The target is a bacterial hydrolase, or possibly a single domain of one.

Target sequence: MPQIAYIDVDDTLVRSVGTKRIPMVGTIAHVRKMKEAGWVLYCWSSGGGDYAKDSAKELGIEECFVGFLPKPEVMIDDVSPEKWRTLTVIHPAEIK

Its partner is an 82-residue minibinder, starting from this sequence: DVVDVVPDDITDIEYDDDGYVYIFLKIKESKLKKIKKKLKAKFGKAIFTMKAKNDVYLAYEAKDKNGDPYYVVVVIDLDADQ

Here is the predicted structure of the unmutated complex.
């Protein structure tokens, strides 16, 4: 089974410094490596799926993702995400 | 503590605790190739480049005095009209 990852936009792929929206190049490079390694990648944002897609396009990595999603406000699932056995959460600061 | 870059056109330098240094330049478009040459001489080949409207982003890997890696992101505001 292919490995699946969800990649955030704000403070993950881009960050605001002053008035500029600046690429987080460490994360971007990691996304490209995951795609090359066969990961199935989704990009998601609380700003919505269109915002996620536009951001990835601007950063030159739109083709790395199979889908673009809003982040949910409600999730209906019998198991809470913190109890999912297969989920690993990586903070962008851990990526060098 | 900060690796100096091209000194003539720097408008700001900002630091982030997660290994990023941001160097802001404002230059005329005709000067861009010269600036890229100076940056390559100082930091090596760019690991990421992007142009968005009037901004050019160039990113480099660098090492601090302890040999620890960090990113230098040069944010260039191009002044296209003169």

The site on the target runs from strands carrying R15, V17, K20, I22 and P23, through the loop residue M24, into a helix bearing V25, G26 and I28. E58, L59 and A93 lie nearby, and the binder faces this surface mainly with its own strands.

All structures and outcomes here are computed, not measured: each change in binding reflects how a structure prediction model rates that variant's interface. Every round mutates the parent sequence, meaning the best design so far, and is compared with it.

## Round 1: Y22T and F48I

Q: What happens when two binder aromatics shrink, with Y22T on strand 2 and F48I on strand 3?

A: Predicted affinity decreases sharply. The binder's Y22 hydrogen-bonds to target R15 and lies against R15, V17 and I22, whereas threonine keeps only the hydrogen bond. Isoleucine at 48 still reaches target P23, V25 and I28. Binder D16 and D18 also lose their salt bridges to R15, although E14 gains one. The lost ring at 22 is a plausible cause, but the pair cannot be separated. The parent sequence stays.

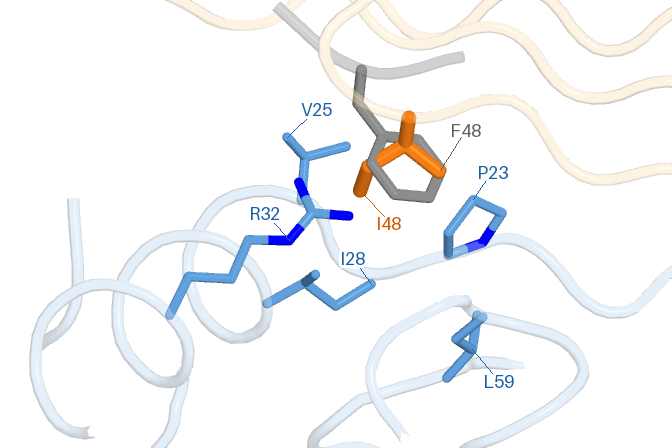
F48I beside target P23, V25 and I28, with the old side chain in gray, the new one in orange and target residues in blue. Here and below, any dashes link polar atoms that lie close in one sampled model; some don't hold up in repeat predictions, and the text doesn't count them.

## Round 2: F48K and Y71E

Q: How does the binder respond to the charges of F48K and, on strand 5, Y71E?

A: The calculation strongly disfavors them. In the parent sequence, both rings rest on target V25, with F48 also covering P23 and I28, and Y71 covering G26. The model cannot place the variant reliably, so its contacts are unknown. Charged groups are costly to bury against nonpolar surface, which may be the trouble. Neither mutation is kept.

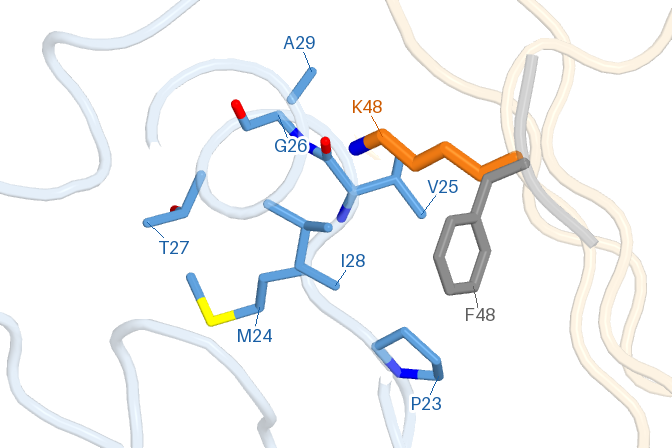
F48K laid onto the earlier design's pose, near target P23, V25 and I28.

## Round 3: D16Y and A59L

Q: What do the larger side chains of D16Y on strand 1 and A59L on strand 4 do?

A: They are predicted to destabilize the complex severely. Binder D16 forms a salt bridge with target R15, which tyrosine cannot do, and binder A59 sits against target V25, where leucine may not fit. Both explanations are tentative because no dependable binding arrangement emerges. The pair is dropped.

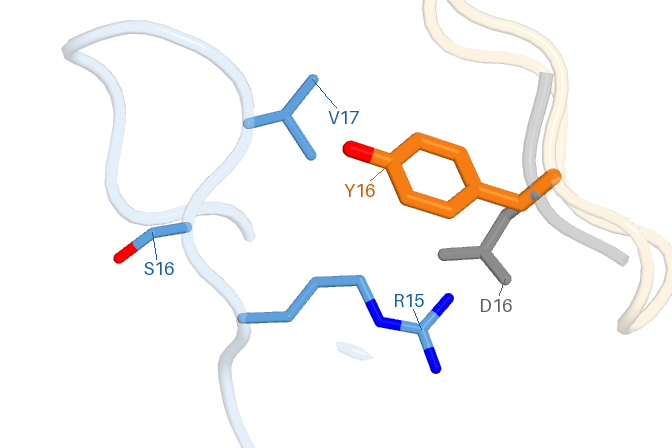
D16Y superimposed on the earlier design's pose, with target R15, S16 and V17.

## Round 4: I47Y

Q: How does I47Y on strand 3 compare with the parent sequence?

A: It is expected to be a weaker binder. Isoleucine only grazes target V25, while tyrosine settles against V25 and A29. Elsewhere, binder D77 gains a salt bridge to target K20, and binder M50 loses touch with target E58. These mostly added contacts do not explain the decline. The binder keeps I47.

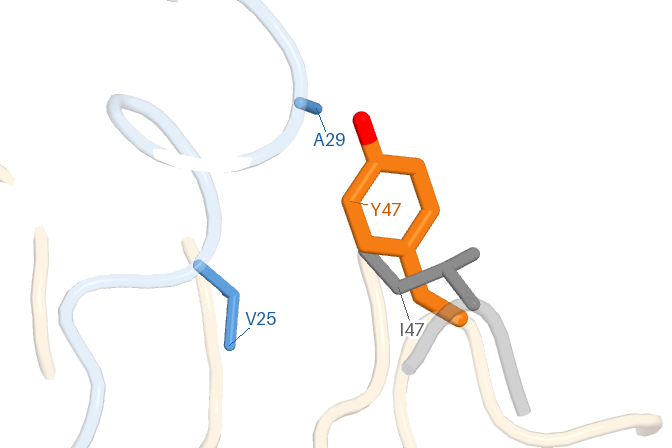
I47Y next to target V25 and A29.

## Round 5: F24L and A52E

Q: What is the effect of F24L on strand 2 together with A52E on strand 3?

A: The combination is computed to be highly unfavorable. Binder F24 spans target V17, K20 and I22, but leucine merely brushes V17. The new glutamate at 52 puts a negative charge near target E58, and binder M50 loses its contact with that residue. Lost packing and repulsion could both contribute, and the parent sequence is unchanged.

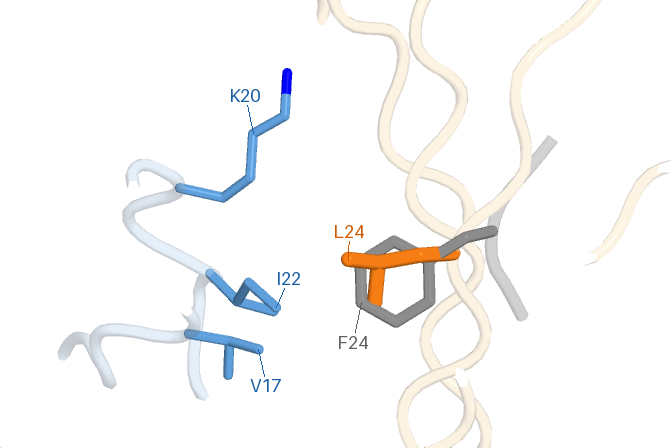
F24L with target V17, K20 and I22.

## Round 6: M50W

Q: What follows from M50W on strand 3?

A: Predicted affinity decreases. Methionine fits against target P23, E58 and L59. Tryptophan keeps P23 and hydrogen-bonds to the E58 backbone, but gives up the packing on E58 and L59, while binder V75 comes away from target I22. A flexible side chain probably follows this surface better than a broad, rigid ring, so M50 remains.

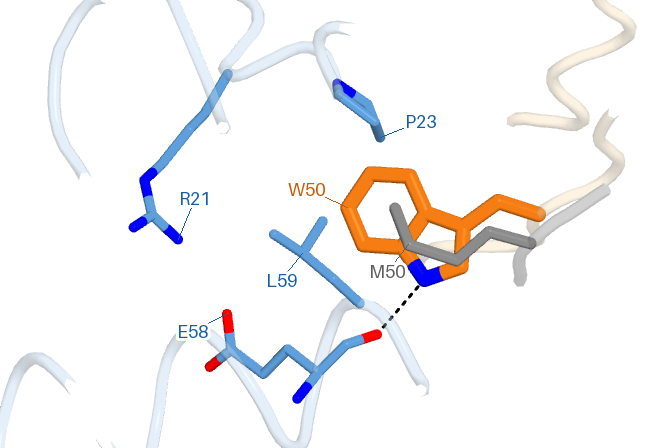
M50W among target P23, E58 and L59.

## Round 7: D16E and Y20F

Q: How do two conservative swaps, D16E and Y20F on strand 2, fare?

A: The variant is expected to be a much weaker binder. Glutamate at 16 preserves the salt bridge to target R15. Binder Y20, however, lies on target M24 and hydrogen-bonds to the backbone of V25 and G26, and phenylalanine, lacking the hydroxyl, hardly reaches them. Binder D18 and Y22 also lose polar contacts with R15. The missing hydroxyl is the likelier culprit, though it is not tested alone. Both mutations are discarded.

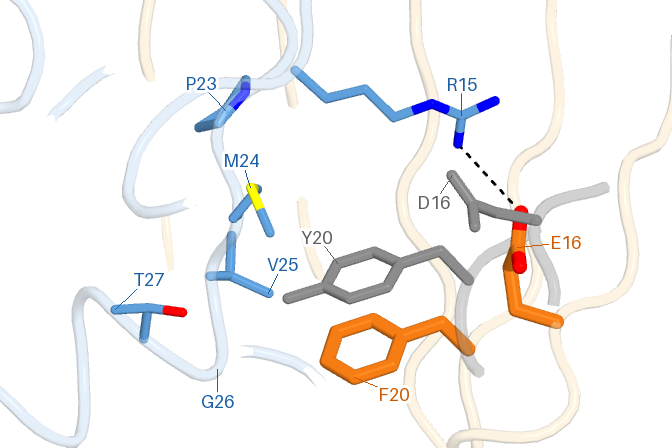
Y20F and D16E, with target R15, M24, V25 and G26.

## Round 8: Y22D and F48I

Q: What if F48I is paired with Y22D?

A: The calculation disfavors this pair by a wide margin. Aspartate at 22 forms a salt bridge with target R15 and still touches I22, but no longer covers V17. Binder D16 and D18 lose their own bridges to R15, so the new acid seems to displace existing partners. Isoleucine at 48 now holds only target V25. The starting design remains the parent sequence.

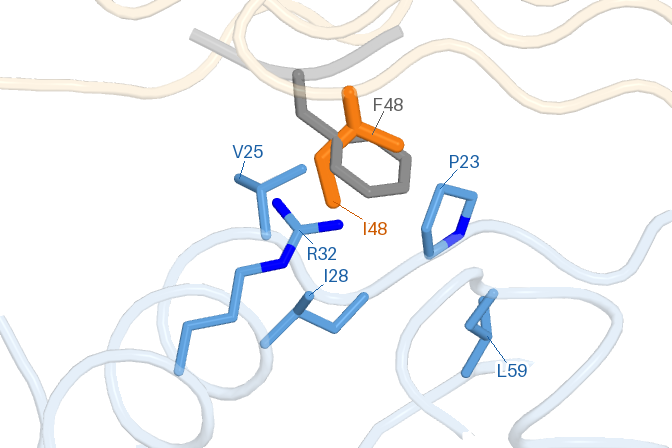
F48I with target P23, V25, I28 and L59.

## Round 9: D18Y and D77E

Q: What comes of D18Y in a binder loop and D77E on strand 5?

A: Predicted affinity increases. Binder D18 has a salt bridge to target R15 and touches A93. Tyrosine trades that bridge for broader packing on R15, H91, P92 and A93. At 77, aspartate scarcely reaches target K20, while the longer glutamate forms a salt bridge with it. Binder V75 also gains contact with K20, and Y22 loses its hydrogen bond to R15. Either mutation could supply the gain, and both enter the parent sequence.

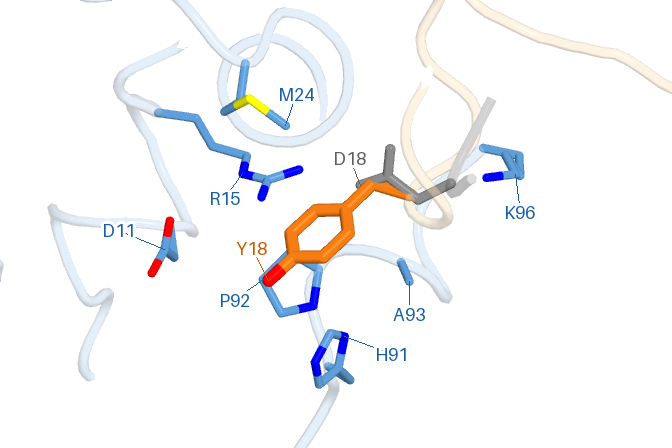
D18Y with target R15, H91, P92 and A93.

## Round 10: Y57F and Y71F

Q: What happens when Y57F on strand 4 and Y71F each remove a hydroxyl?

A: The pair is predicted to stabilize the complex. The ring at 57 stays on target I22 and P23, and the ring at 71 stays on target V25, G26 and K96, so the contacts offer no direct explanation. Neither hydroxyl has an evident partner on the target, and removing them may ease burial. Both phenylalanines are carried forward.

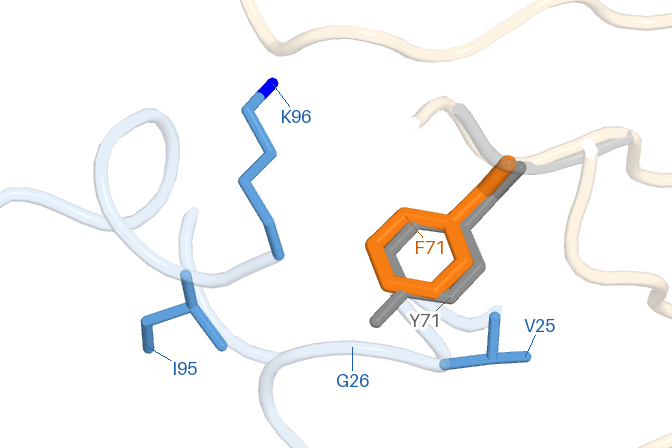
Y71F near target V25, G26 and K96.

## Round 11: Y20V and F48H

Q: How does the calculation treat Y20V with F48H?

A: It finds them strongly unfavorable. Valine cannot make binder Y20's hydrogen bonds to the target backbone, and histidine brings a polar ring to the position facing target P23, V25 and I28. The variant has no trustworthy modelled placement, so these are inferences from the parent sequence, which stands.

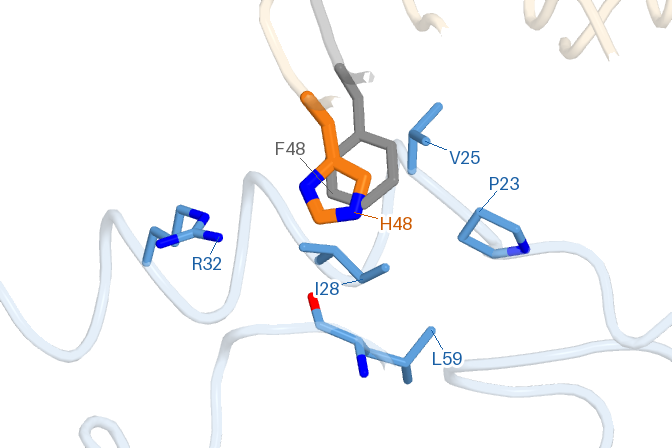
F48H with target P23, V25 and I28.

## Round 12: Y22F and V73M

Q: What does Y22F do alongside V73M on strand 5?

A: Predicted affinity is essentially unchanged. Phenylalanine covers target V17, I22 and M24 just as tyrosine does, suggesting that the hydroxyl at 22 is dispensable in this parent sequence. Methionine at 73 extends from target I22 to P23, and binder D17 gains a salt bridge to target R15, without a net benefit. Neither mutation is adopted.

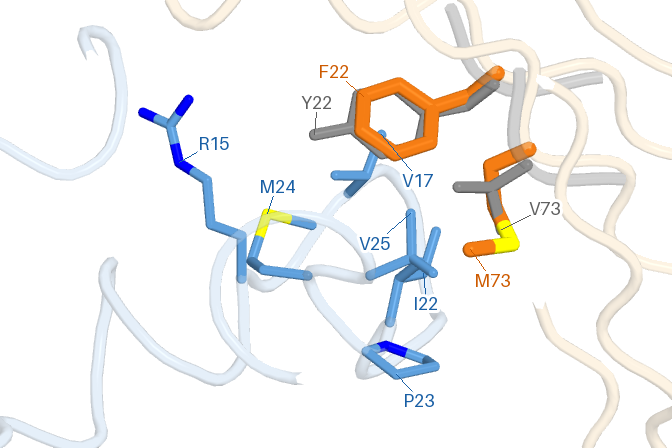
Y22F and V73M, with target V17, I22, P23 and M24.

## Round 13: E14K and F48L

Q: What results from the charge reversal E14K on strand 1, combined with F48L?

A: The variant is expected to bind about as well as the parent sequence. Lysine at 14 touches target V17 as glutamate does, presumably through its hydrocarbon stem. Leucine at 48 keeps target P23, V25 and I28, so this position appears to accept a suitably shaped nonpolar side chain without a ring. E14 and F48 stay.

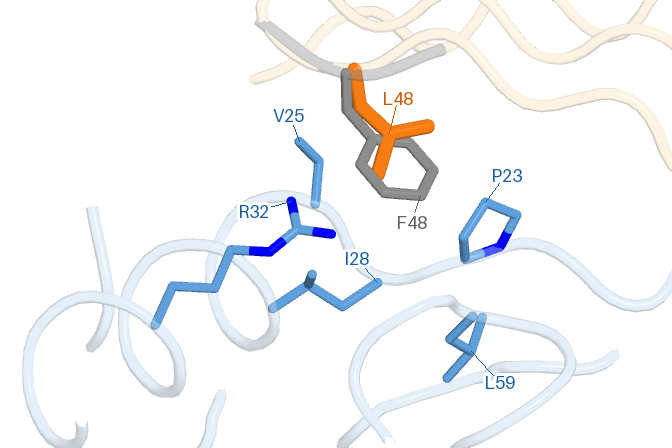
F48L alongside target P23, V25 and I28.

## Round 14: Y22Q and F71T

Q: How do the polar replacements Y22Q and F71T perform?

A: They are disfavored by the calculation. Glutamine at 22 retains target I22 but leaves V17 and M24. Threonine at 71 only skims target V25, where phenylalanine covers V25, G26 and K96. Binder Y18 and Y20 also lose hydrogen bonds to the backbone of target D11 and V25, respectively. Reduced coverage at either position could account for the result, and both rings are retained.

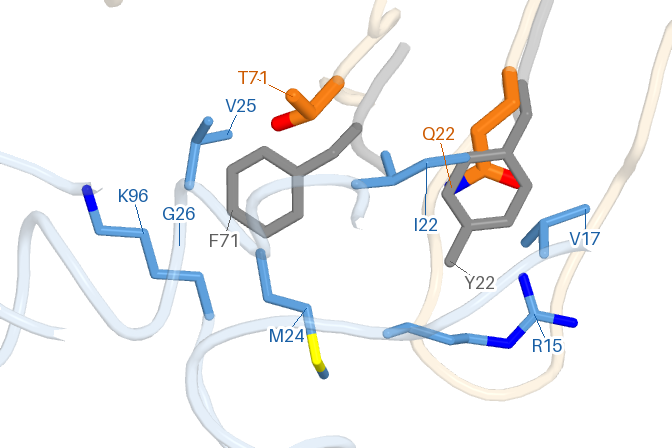
Y22Q and F71T, with target V17, I22, M24, V25, G26 and K96.

## Round 15: Y20I and F71Q

Q: Where do Y20I and F71Q leave the design?

A: Predicted affinity drops steeply. Isoleucine at 20 makes no lasting contact with the target, forfeiting the backbone hydrogen bonds, and glutamine at 71 is left at the fringe of target V25 and G26. Binder V73 and V75 also release target I22 and K20, respectively. Loosening two holds on the same helix turn probably explains the loss. The parent sequence carries on.

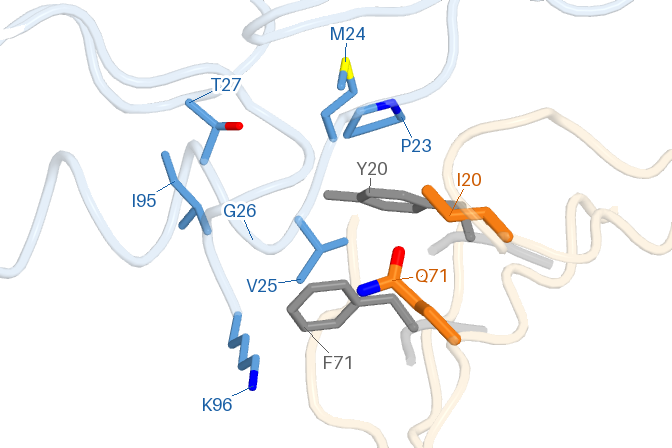
F71Q and Y20I around target M24, V25, G26 and K96.

## Round 16: A59G

Q: What does removing a methyl group with A59G do?

A: The variant is expected to be a stronger binder. Alanine presses on target V25, and glycine makes only glancing contact. Binder I47 and V73 now pack on V25 instead, and binder D17 forms a salt bridge with target R15, although binder F24 lets go of target I22 and V75 of target K20. The extra room may let V25 settle among its neighbors, which also fits the poor prediction for the variant carrying A59L. G59 joins the parent sequence.

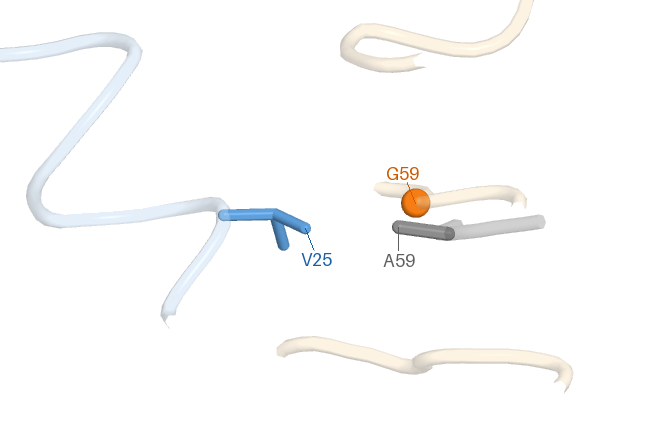
A59G opposite target V25.

## Round 17: D16R

Q: What is the effect of reversing a charge with D16R?

A: It is predicted to destabilize the complex greatly. The salt bridge from binder D16 to target R15 gives way to two positive charges close together. Binder E14 also loses target V17, and Y18 loses its hydrogen bond to the backbone of target D11. As a lone mutation, this is good evidence that the model prefers aspartate to arginine here, probably because of charge. D16 stays.

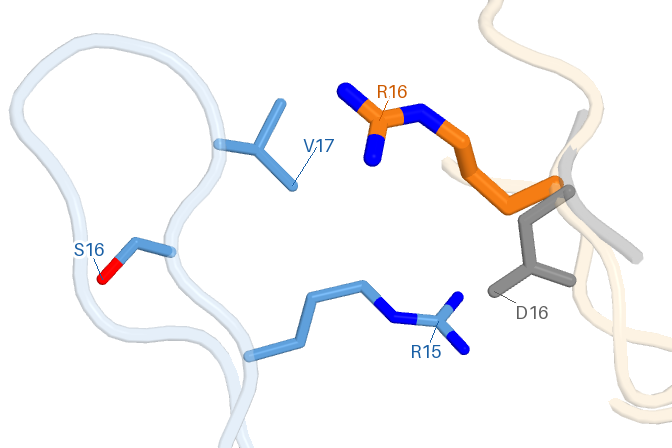
D16R with target R15, S16 and V17.

## The final design

The best design is the one from round 16, carrying D18Y, Y57F, A59G, Y71F and D77E. It is expected to be a much stronger binder than the starting design, and its interface is modelled with confidence.

Final sequence: DVVDVVPDDITDIEYDDYGYVYIFLKIKESKLKKIKKKLKAKFGKAIFTMKAKNDVFLGYEAKDKNGDPYFVVVVIELDADQ

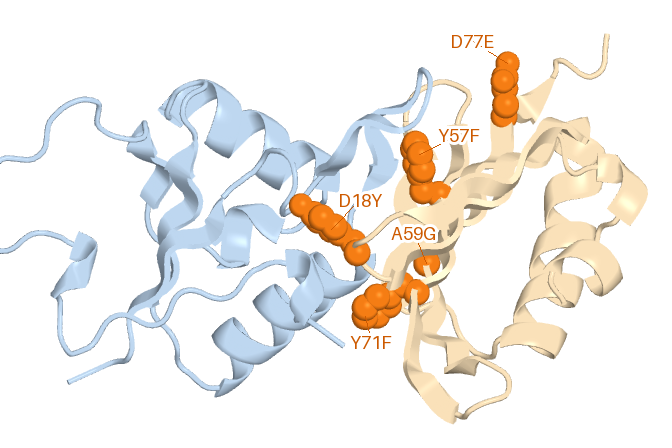
The whole final complex, with the target in pale blue, the binder in pale orange and side chains that differ from the start as orange spheres.

## What this target wants

The predictions favor nonpolar cover over the target's stretch from I22 to I28. On the binder, that means an aromatic at 22, phenylalanine at 57 and 71, phenylalanine or leucine at 48, and flexible methionine at 50. Glycine is favored at 59, facing target V25. Tyrosine at 20 supplies hydrogen bonds to the target's V25 and G26 backbone, and every variant replacing it is strongly disfavored, though each carries a second mutation.

Around that center, the favored design offers acids to the target's basic residues: binder D16 and D17 for R15, and binder D55 and E77 for K20. Binder F24 covers target V17 and K20, while Y18 extends the interface to target H91, P92 and A93.

The calculations argue against arginine at binder position 16 and bulky rings at 47 or 50. Less directly, since the mutations come in pairs, they warn against polar or charged replacements for the rings at 22, 48 and 71, a smaller side chain at 24, a large one at 59, and an acid at 52 beside target E58.